Biochemist: The target is a cupin domain-containing protein from Chitinophaga, or possibly one domain of it.

Its sequence is: MKGTNVMQIAGNEKVKSCPILKTKRFDATLLIMQQGHQIPPHTSSANAMILILEGRIAFMLNEEVTILETGDVFSFGANEIHALQALETARFILIK

The starting design is an 82-residue minibinder: MPADRVRFVFARERDADGREVRRLLNQQRLGDRLLDAILYERREGEANYSLAATYEELSEEELARLESLGVKPSDIPVHPER

The two are predicted to dock like this:
């Protein structure tokens, strides 16, 4: 059974969302965000974690902004309002 | 020309009924020059922000007013330390 290399998935869309895994306990999704583009403020229905694979993200959570870079792991709770802006073109895995 | 800075301006004010309205102004800048902006708002009792205005809809007067109301702006260089 072959694994999936998320670094080889192409994306030229402003923001691309690619489901990777769906299980009973969690889903994993790859996101690719082009520099200067954003995901507007919103909430998630579940606790979530992101892992930055490439690039730089400004992550807004509860009126605070954290800069996330390659290798950073960041988690946030259900119903916490968050937004993201790609400072540099970025790839990250969302698990929730 | 690409932005060199991203700015998040958080503000809180009251509407005519005395209810809190939270504002989030997200800006892309080149030096002091504003290149793009998006305004979000969240009224008391609402679960999320909603889009209130785009760059084309925001006047210089409203932008200045929102900047003056900001409590904890986050001003982020696009590139790491130079």
């Amino acid at each position: 059974m072959k694994g999936t290399n998320v670094m080889q998935i192409a994306g030229n869309e402003k923001v691309k969302s690619c489901p990777i895994l769906k299980t009973k306990r969690f889903d994993a999704t790859l996101l690719i965000m082009q520099q200067g583009h954003q995901i507007p403020p919103h909430t998630s229905s579940a606790n979530a974690m992101i892992l930055i694979l490439e690039g730089r993200i400004a992550f807004m959570l509860n009126e605070e902004v954290t800069i996330l870079e390659t290798g950073d792991v960041f988690s946030f709770g259900a119903n916490e309002i968050h937004a993201l802006q790609a400072l540099e073109t970025a790839r990250f895995i969302l698990i929730k | 020309m690409p932005a060199d800075r991203v700015r998040f301006v958080f503000a809180r004010e009251r509407d005519a009924d005395g209810r809190e309205v939270r504002r989030l102004l997200n800006q892309q800048r080149l030096g002091d020059r504003l290149l793009d902006a998006i305004l979000y708002e969240r009224r008391e009792g609402e679960a999320n922000y909603s889009l209130a205005a785009t760059y084309e809809e925001l006047s210089e007067e409203e932008l200045a007013r929102l900047e003056s109301l900001g409590v904890k702006p986050s001003d982020i260089p696009v590139h790491p330390e130079r």

Where does it sit?

Structural biologist: Across several target strands and neighbouring loops. The site offers nonpolar side chains such as Pro41, Met60, Val65, Ile81 and Leu87, along with charged Arg56 and Glu63. All the structures and effects we discuss are computed predictions, not measurements.

Biochemist: Each step mutates the baseline, the best binder so far. What happens with arginine in place of Phe10?

Structural biologist: Predicted binding is much weaker. Phe10, on binder strand 1, lies against the target's Met60, Glu63 and Val65, whereas the arginine variant has no reliable placement. A flexible, charged side chain probably covers this largely nonpolar patch poorly, even with a glutamate nearby.

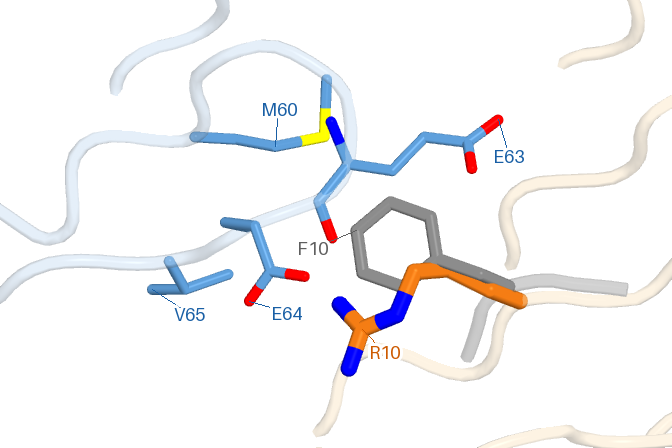
Arginine (orange) in place of Phe10 (gray), with target Met60, Glu63, Glu64 and Val65 (blue). These views use one predicted model apiece and draw its polar contacts as dashes; the text counts only contacts that most of the models share.

Biochemist: And tyrosine in place of Val6, with aspartate in place of Ile76?

Structural biologist: A large predicted loss. Val6 on strand 1 meets target Gln85 and Leu87, and Ile76 on strand 5 meets target Val65, Ile67 and Leu87. The variant's position is uncertain; crowding by the ring or charge on a greasy surface could be responsible.

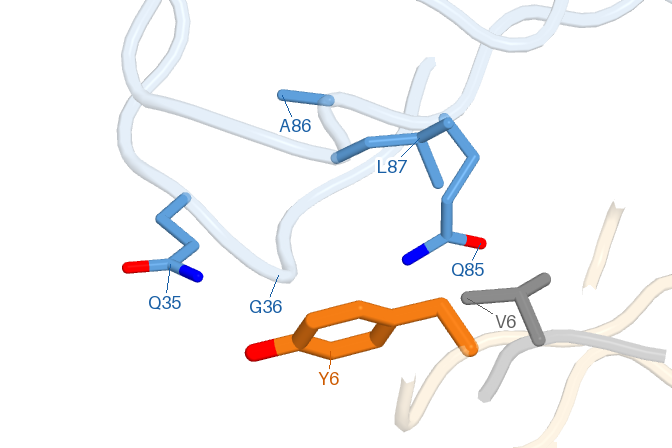
Tyrosine in place of Val6, near target Gly36, Gln85 and Leu87.

Biochemist: What about tyrosine in place of Phe8 and methionine in place of Tyr49?

Structural biologist: That is expected to hurt badly. Phe8 on strand 1 covers target Ala58 and Val65, while Tyr49, in a loop, rests on target Pro41 and Ile81. No dependable arrangement emerges. Burying a hydroxyl may be costly, as may losing the loop's ring.

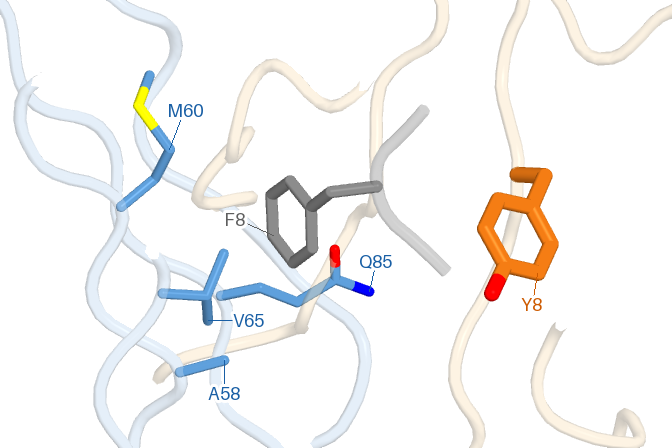
Tyrosine in place of Phe8, overlaid on the earlier pose, with target Ala58, Met60 and Val65.

Biochemist: Tyrosine in place of Phe10, with alanine in place of Tyr49?

Structural biologist: Predicted binding is far weaker, and the new contacts are unclear. The pair adds a polar group where the binder met target Met60 and Val65, and removes the ring from target Pro41 and Ile81. Either could matter.

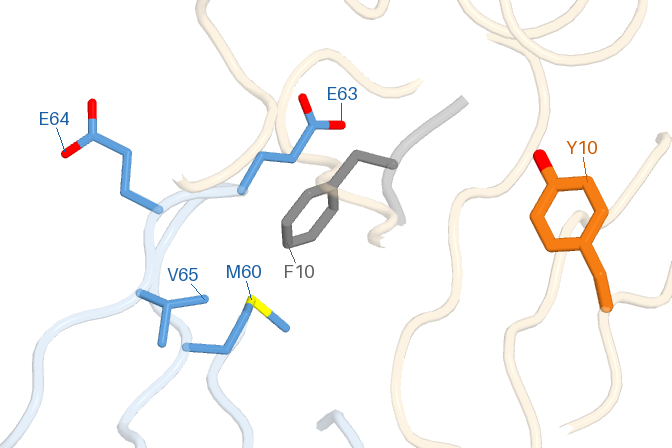
Tyrosine in place of Phe10, overlaid on the earlier pose, with target Met60, Glu63 and Val65.

Biochemist: How about alanine in place of Phe10 and tyrosine in place of Leu24?

Structural biologist: The predicted loss is large. Ala10 touches target Glu63 but no longer Met60 or Val65. On strand 2, Tyr24 settles against target Pro41 and Met60, which leucine only grazed, but that apparently cannot compensate. Binder Arg22 also loses its salt bridge to target Glu63, and binder Tyr40 its hydrogen bond to target Gln38.

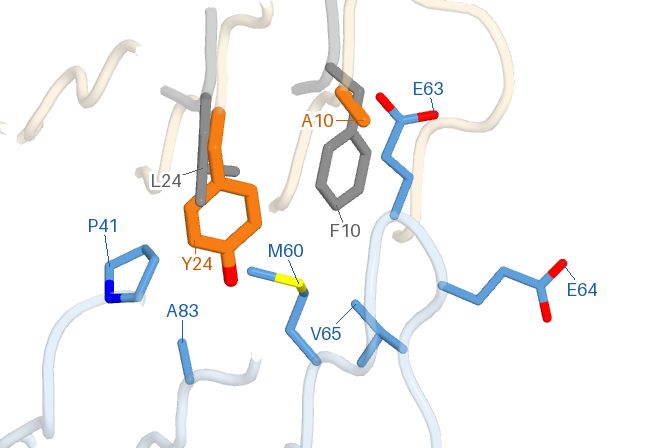
Alanine in place of Phe10 and tyrosine in place of Leu24, with target Pro41, Met60, Glu63 and Val65.

Biochemist: Valine in place of Arg12, and glutamate in place of Arg42?

Structural biologist: This step is expected to hurt greatly. Arg12 on strand 1 forms a salt bridge with target Glu63, and Arg42 on strand 3 leans on target Ile81. The variant cannot be placed reliably. Valine cannot pair with a charge, and glutamate offers less hydrocarbon for packing, so both may contribute.

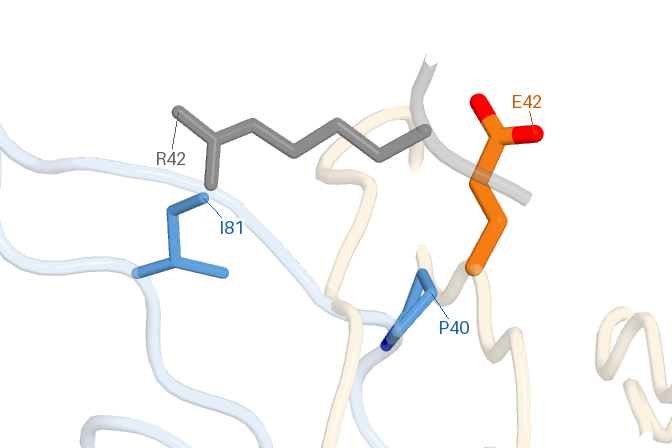
Glutamate in place of Arg42, overlaid on the earlier pose, with target Pro40 and Ile81.

Biochemist: What does isoleucine in place of Ala47 do?

Structural biologist: It brings a large predicted loss. This loop alanine only brushes target Thr43 and Ile81, and the variant's placement is uncertain, so contacts don't explain it. Perhaps the loop cannot accommodate a branched side chain.

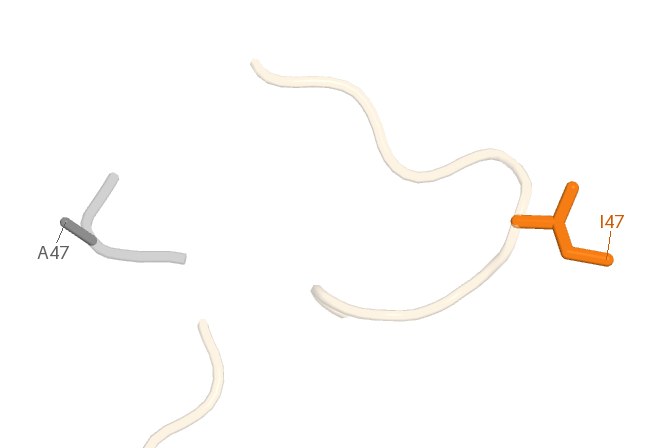
Isoleucine in place of Ala47, overlaid on the earlier pose, with no target residue close enough to draw.

Biochemist: Leucine in place of Gln28, plus arginine in place of His79?

Structural biologist: Predicted binding is much weaker, with no trustworthy arrangement. Gln28 on strand 2 hydrogen-bonds to the backbone of target Gly36, which leucine's side chain cannot do. His79, in a loop, skims target Arg56, where another arginine might be repelled.

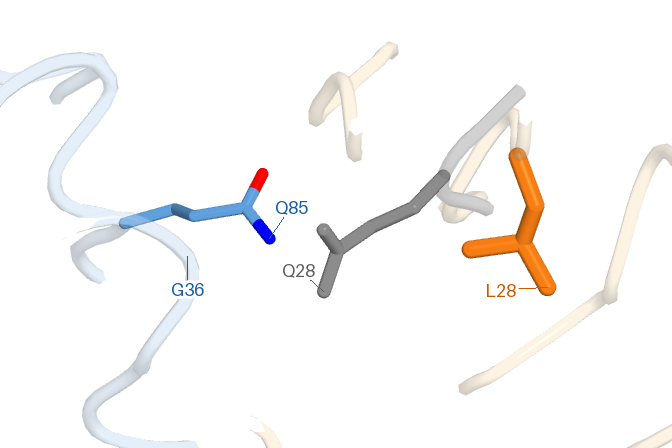
Leucine in place of Gln28, beside target Gly36 and Gln85.

Biochemist: And serine in place of Arg42 with aspartate in place of Pro77?

Structural biologist: A large predicted loss, leaving the binder's position unresolved. Serine is probably too short to reach target Ile81. Pro77 on strand 5 hydrogen-bonds through its backbone to target Arg56, and its rigidity may hold that backbone in position.

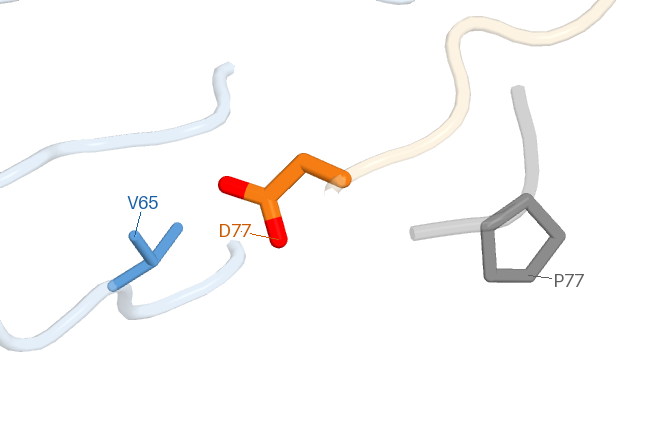
Aspartate in place of Pro77, overlaid on the earlier pose, with target Val65.

Biochemist: Lysine in place of Arg12, and glutamate in place of Tyr49?

Structural biologist: Together they are expected to hurt severely. Lysine could in principle keep the salt bridge to target Glu63, while glutamate seems a poor substitute for a ring against target Pro41 and Ile81. Without a reliable structure or separate mutations, that remains an inference.

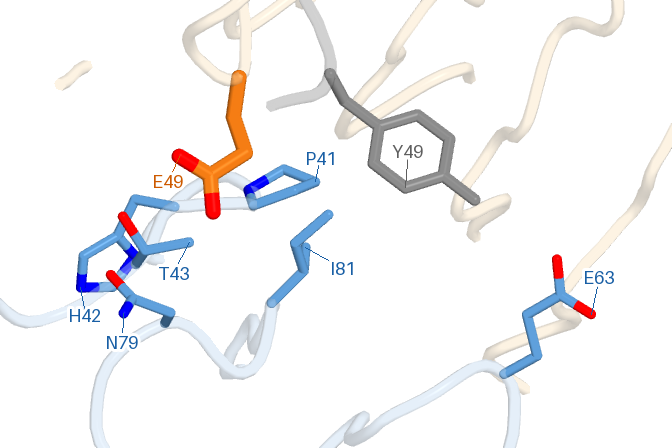
Glutamate in place of Tyr49, overlaid on the earlier pose, with target Pro41, Glu63 and Ile81.

Biochemist: What about leucine in place of Phe10 and lysine in place of Ile76?

Structural biologist: Predicted binding is far weaker, and no clear placement emerges. Leucine may cover target Met60 and Val65 less fully than the ring, and lysine brings charge to where isoleucine met target Val65, Ile67 and Leu87. The starting design remains the baseline.

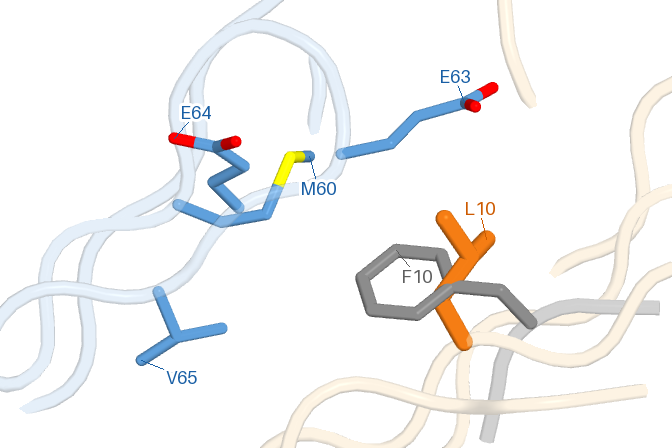
Leucine in place of Phe10, with target Met60, Glu63 and Val65.

Biochemist: Tyrosine in place of Arg23, with valine in place of Ile76?

Structural biologist: A predicted gain, and both mutations enter the baseline. Position 23, on strand 2, has no consistent target contact before or after. Val76 stays against target Ile67 and Leu87 but gives up Val65. The patch keeps a nonpolar partner, though the contacts don't explain the improvement.

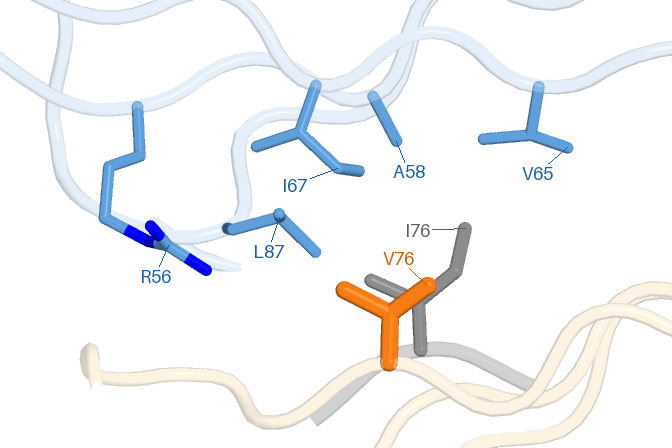
Valine in place of Ile76, with target Val65, Ile67 and Leu87.

Biochemist: Histidine in place of Arg12, and valine in place of Tyr49?

Structural biologist: That is expected to hurt a great deal, and the variant's contacts are uncertain. Histidine, shorter and mostly neutral, is unlikely to sustain the salt bridge to target Glu63. Valine may not span target Pro41 and Ile81 as tyrosine does.

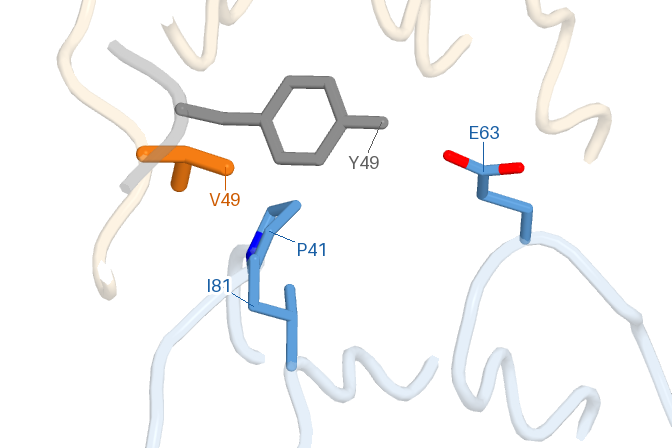
Valine in place of Tyr49, with target Pro41, Glu63 and Ile81.

Biochemist: How does valine in place of Pro73 fare?

Structural biologist: Predicted binding is stronger, so it joins the baseline. Neither residue holds a lasting target contact from this spot on strand 5. However, binder Lys72 gains a hydrogen bond to the backbone of target Glu63, and binder Val78 now meets target Leu87. Valine generally suits strands better than proline and may let this segment settle.

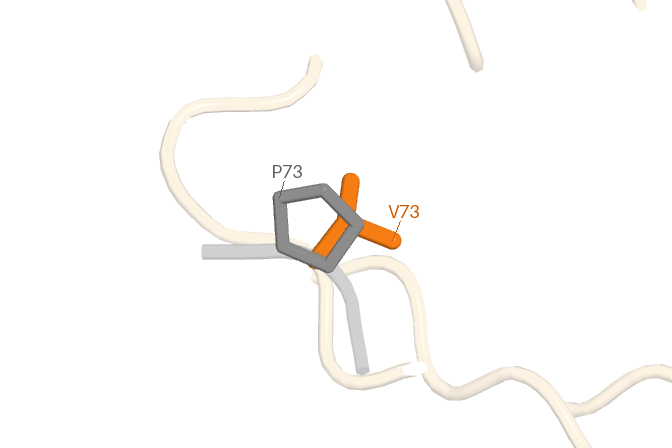
Valine in place of Pro73, with no target residue near enough to show.

Biochemist: Isoleucine in place of Asn26, with glutamate in place of Asn48?

Structural biologist: This is expected to help, and both are carried forward. On strand 2, position 26 trades hydrogen bonds with target Gln38 and Gln85 for packing against Met60. In the loop, position 48 trades contact with target His42 for a hydrogen bond to Thr43. Binder Phe8, Leu24 and Ile38 gain contact with target Gln85, Met60 and Gln38, respectively, while binder Val6 leaves Gln85 and the previous step's new contacts disappear. Better burial of Met60 may be the reason, but neither mutation is tested alone.

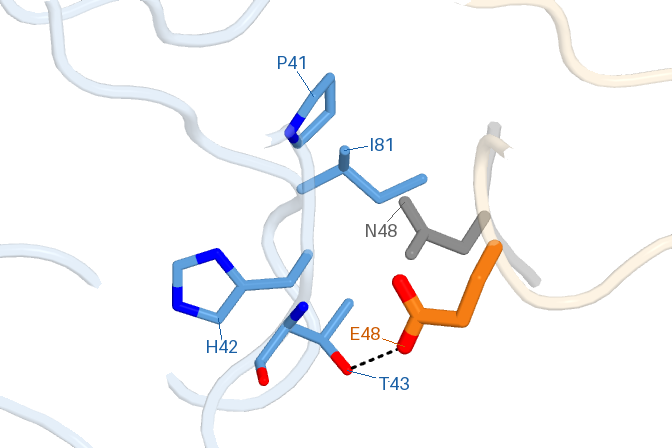
Glutamate in place of Asn48, with target Pro41, His42, Thr43 and Ile81.

Biochemist: Histidine in place of Tyr40, and isoleucine in place of Val76?

Structural biologist: Predicted binding is about the same, so the baseline stays. On strand 3, His40 keeps target Pro41 but loses the target's Pro40, while Ile76 regains target Val65. Other contacts shift both ways: binder Leu24 reaches target Pro41, for example, and binder Ile26 leaves target Met60. The changes may cancel.

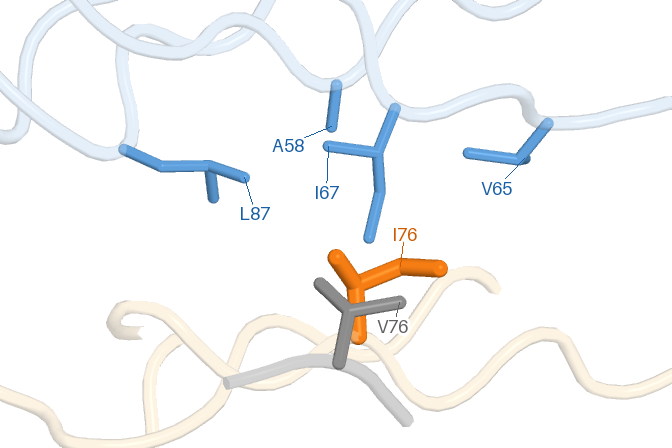
Isoleucine in place of Val76, with target Ala58, Val65, Ile67 and Leu87.

Biochemist: What about aspartate in place of Phe10?

Structural biologist: A predicted loss. Asp10 still touches target Glu63 but abandons Met60 and Val65, although binder Leu24 picks up target Pro41. Lost nonpolar cover and neighbouring negative charges are likely causes.

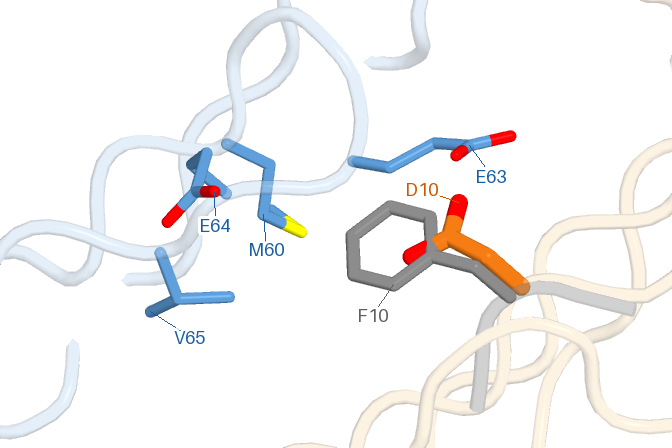
Aspartate in place of Phe10, with target Met60, Glu63 and Val65.

Biochemist: And methionine in place of Leu24?

Structural biologist: Predicted binding is essentially unchanged, and leucine stays. Leu24 rests on target Met60, whereas Met24 rests on target Pro41, apparently an even exchange of nonpolar contacts.

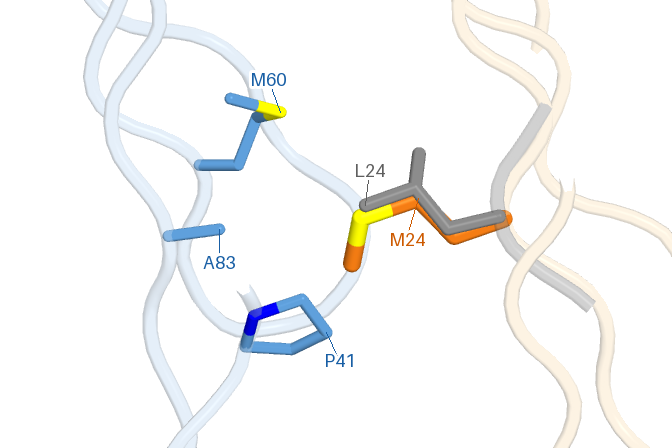
Methionine in place of Leu24, with target Pro41, Met60 and Ala83.

Biochemist: Which design comes out best overall?

Structural biologist: The one with tyrosine in place of Arg23, isoleucine in place of Asn26, glutamate in place of Asn48, valine in place of Pro73 and valine in place of Ile76. Its predicted binding is far stronger than the starting design's, and its interface is modelled with confidence.

Its sequence is: MPADRVRFVFARERDADGREVRYLLIQQRLGDRLLDAILYERREGEAEYSLAATYEELSEEELARLESLGVKVSDVPVHPER

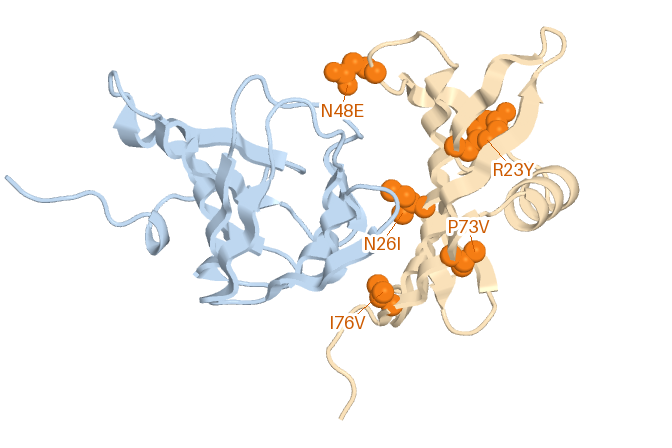
The whole final complex, with the target pale blue, the binder pale orange and side chains that differ from the start as orange spheres.

Biochemist: So what does this target want from a binder?

Structural biologist: The predictions favor nonpolar cover around target Met60 and Val65, supplied by binder Phe8, Phe10, Leu24 and Ile26. The evidence is clearest for Phe10, where either charge alone is expected to hurt. Position 24 accepts methionine too, and position 76 suits valine or isoleucine against target Ile67 and Leu87.

Around that core, they favor binder Arg12 and Arg22 pairing with target Glu63, Tyr49 covering target Pro41 and Ile81, and Arg42 leaning on that same isoleucine. Hydrogen bonds link binder Gln28 to target Gly36, Glu48 to target Thr43, and the backbone of Pro77 and Val78 to target Arg56. Support for these comes only from paired mutations or modelled contacts.

Away from direct packing, the predictions favor strand-friendly valine at binder position 73 and alanine over isoleucine at 47. They argue against shrinking the rings at binder positions 10 and 49, giving up the salt bridges, or putting charge on the target's nonpolar patches.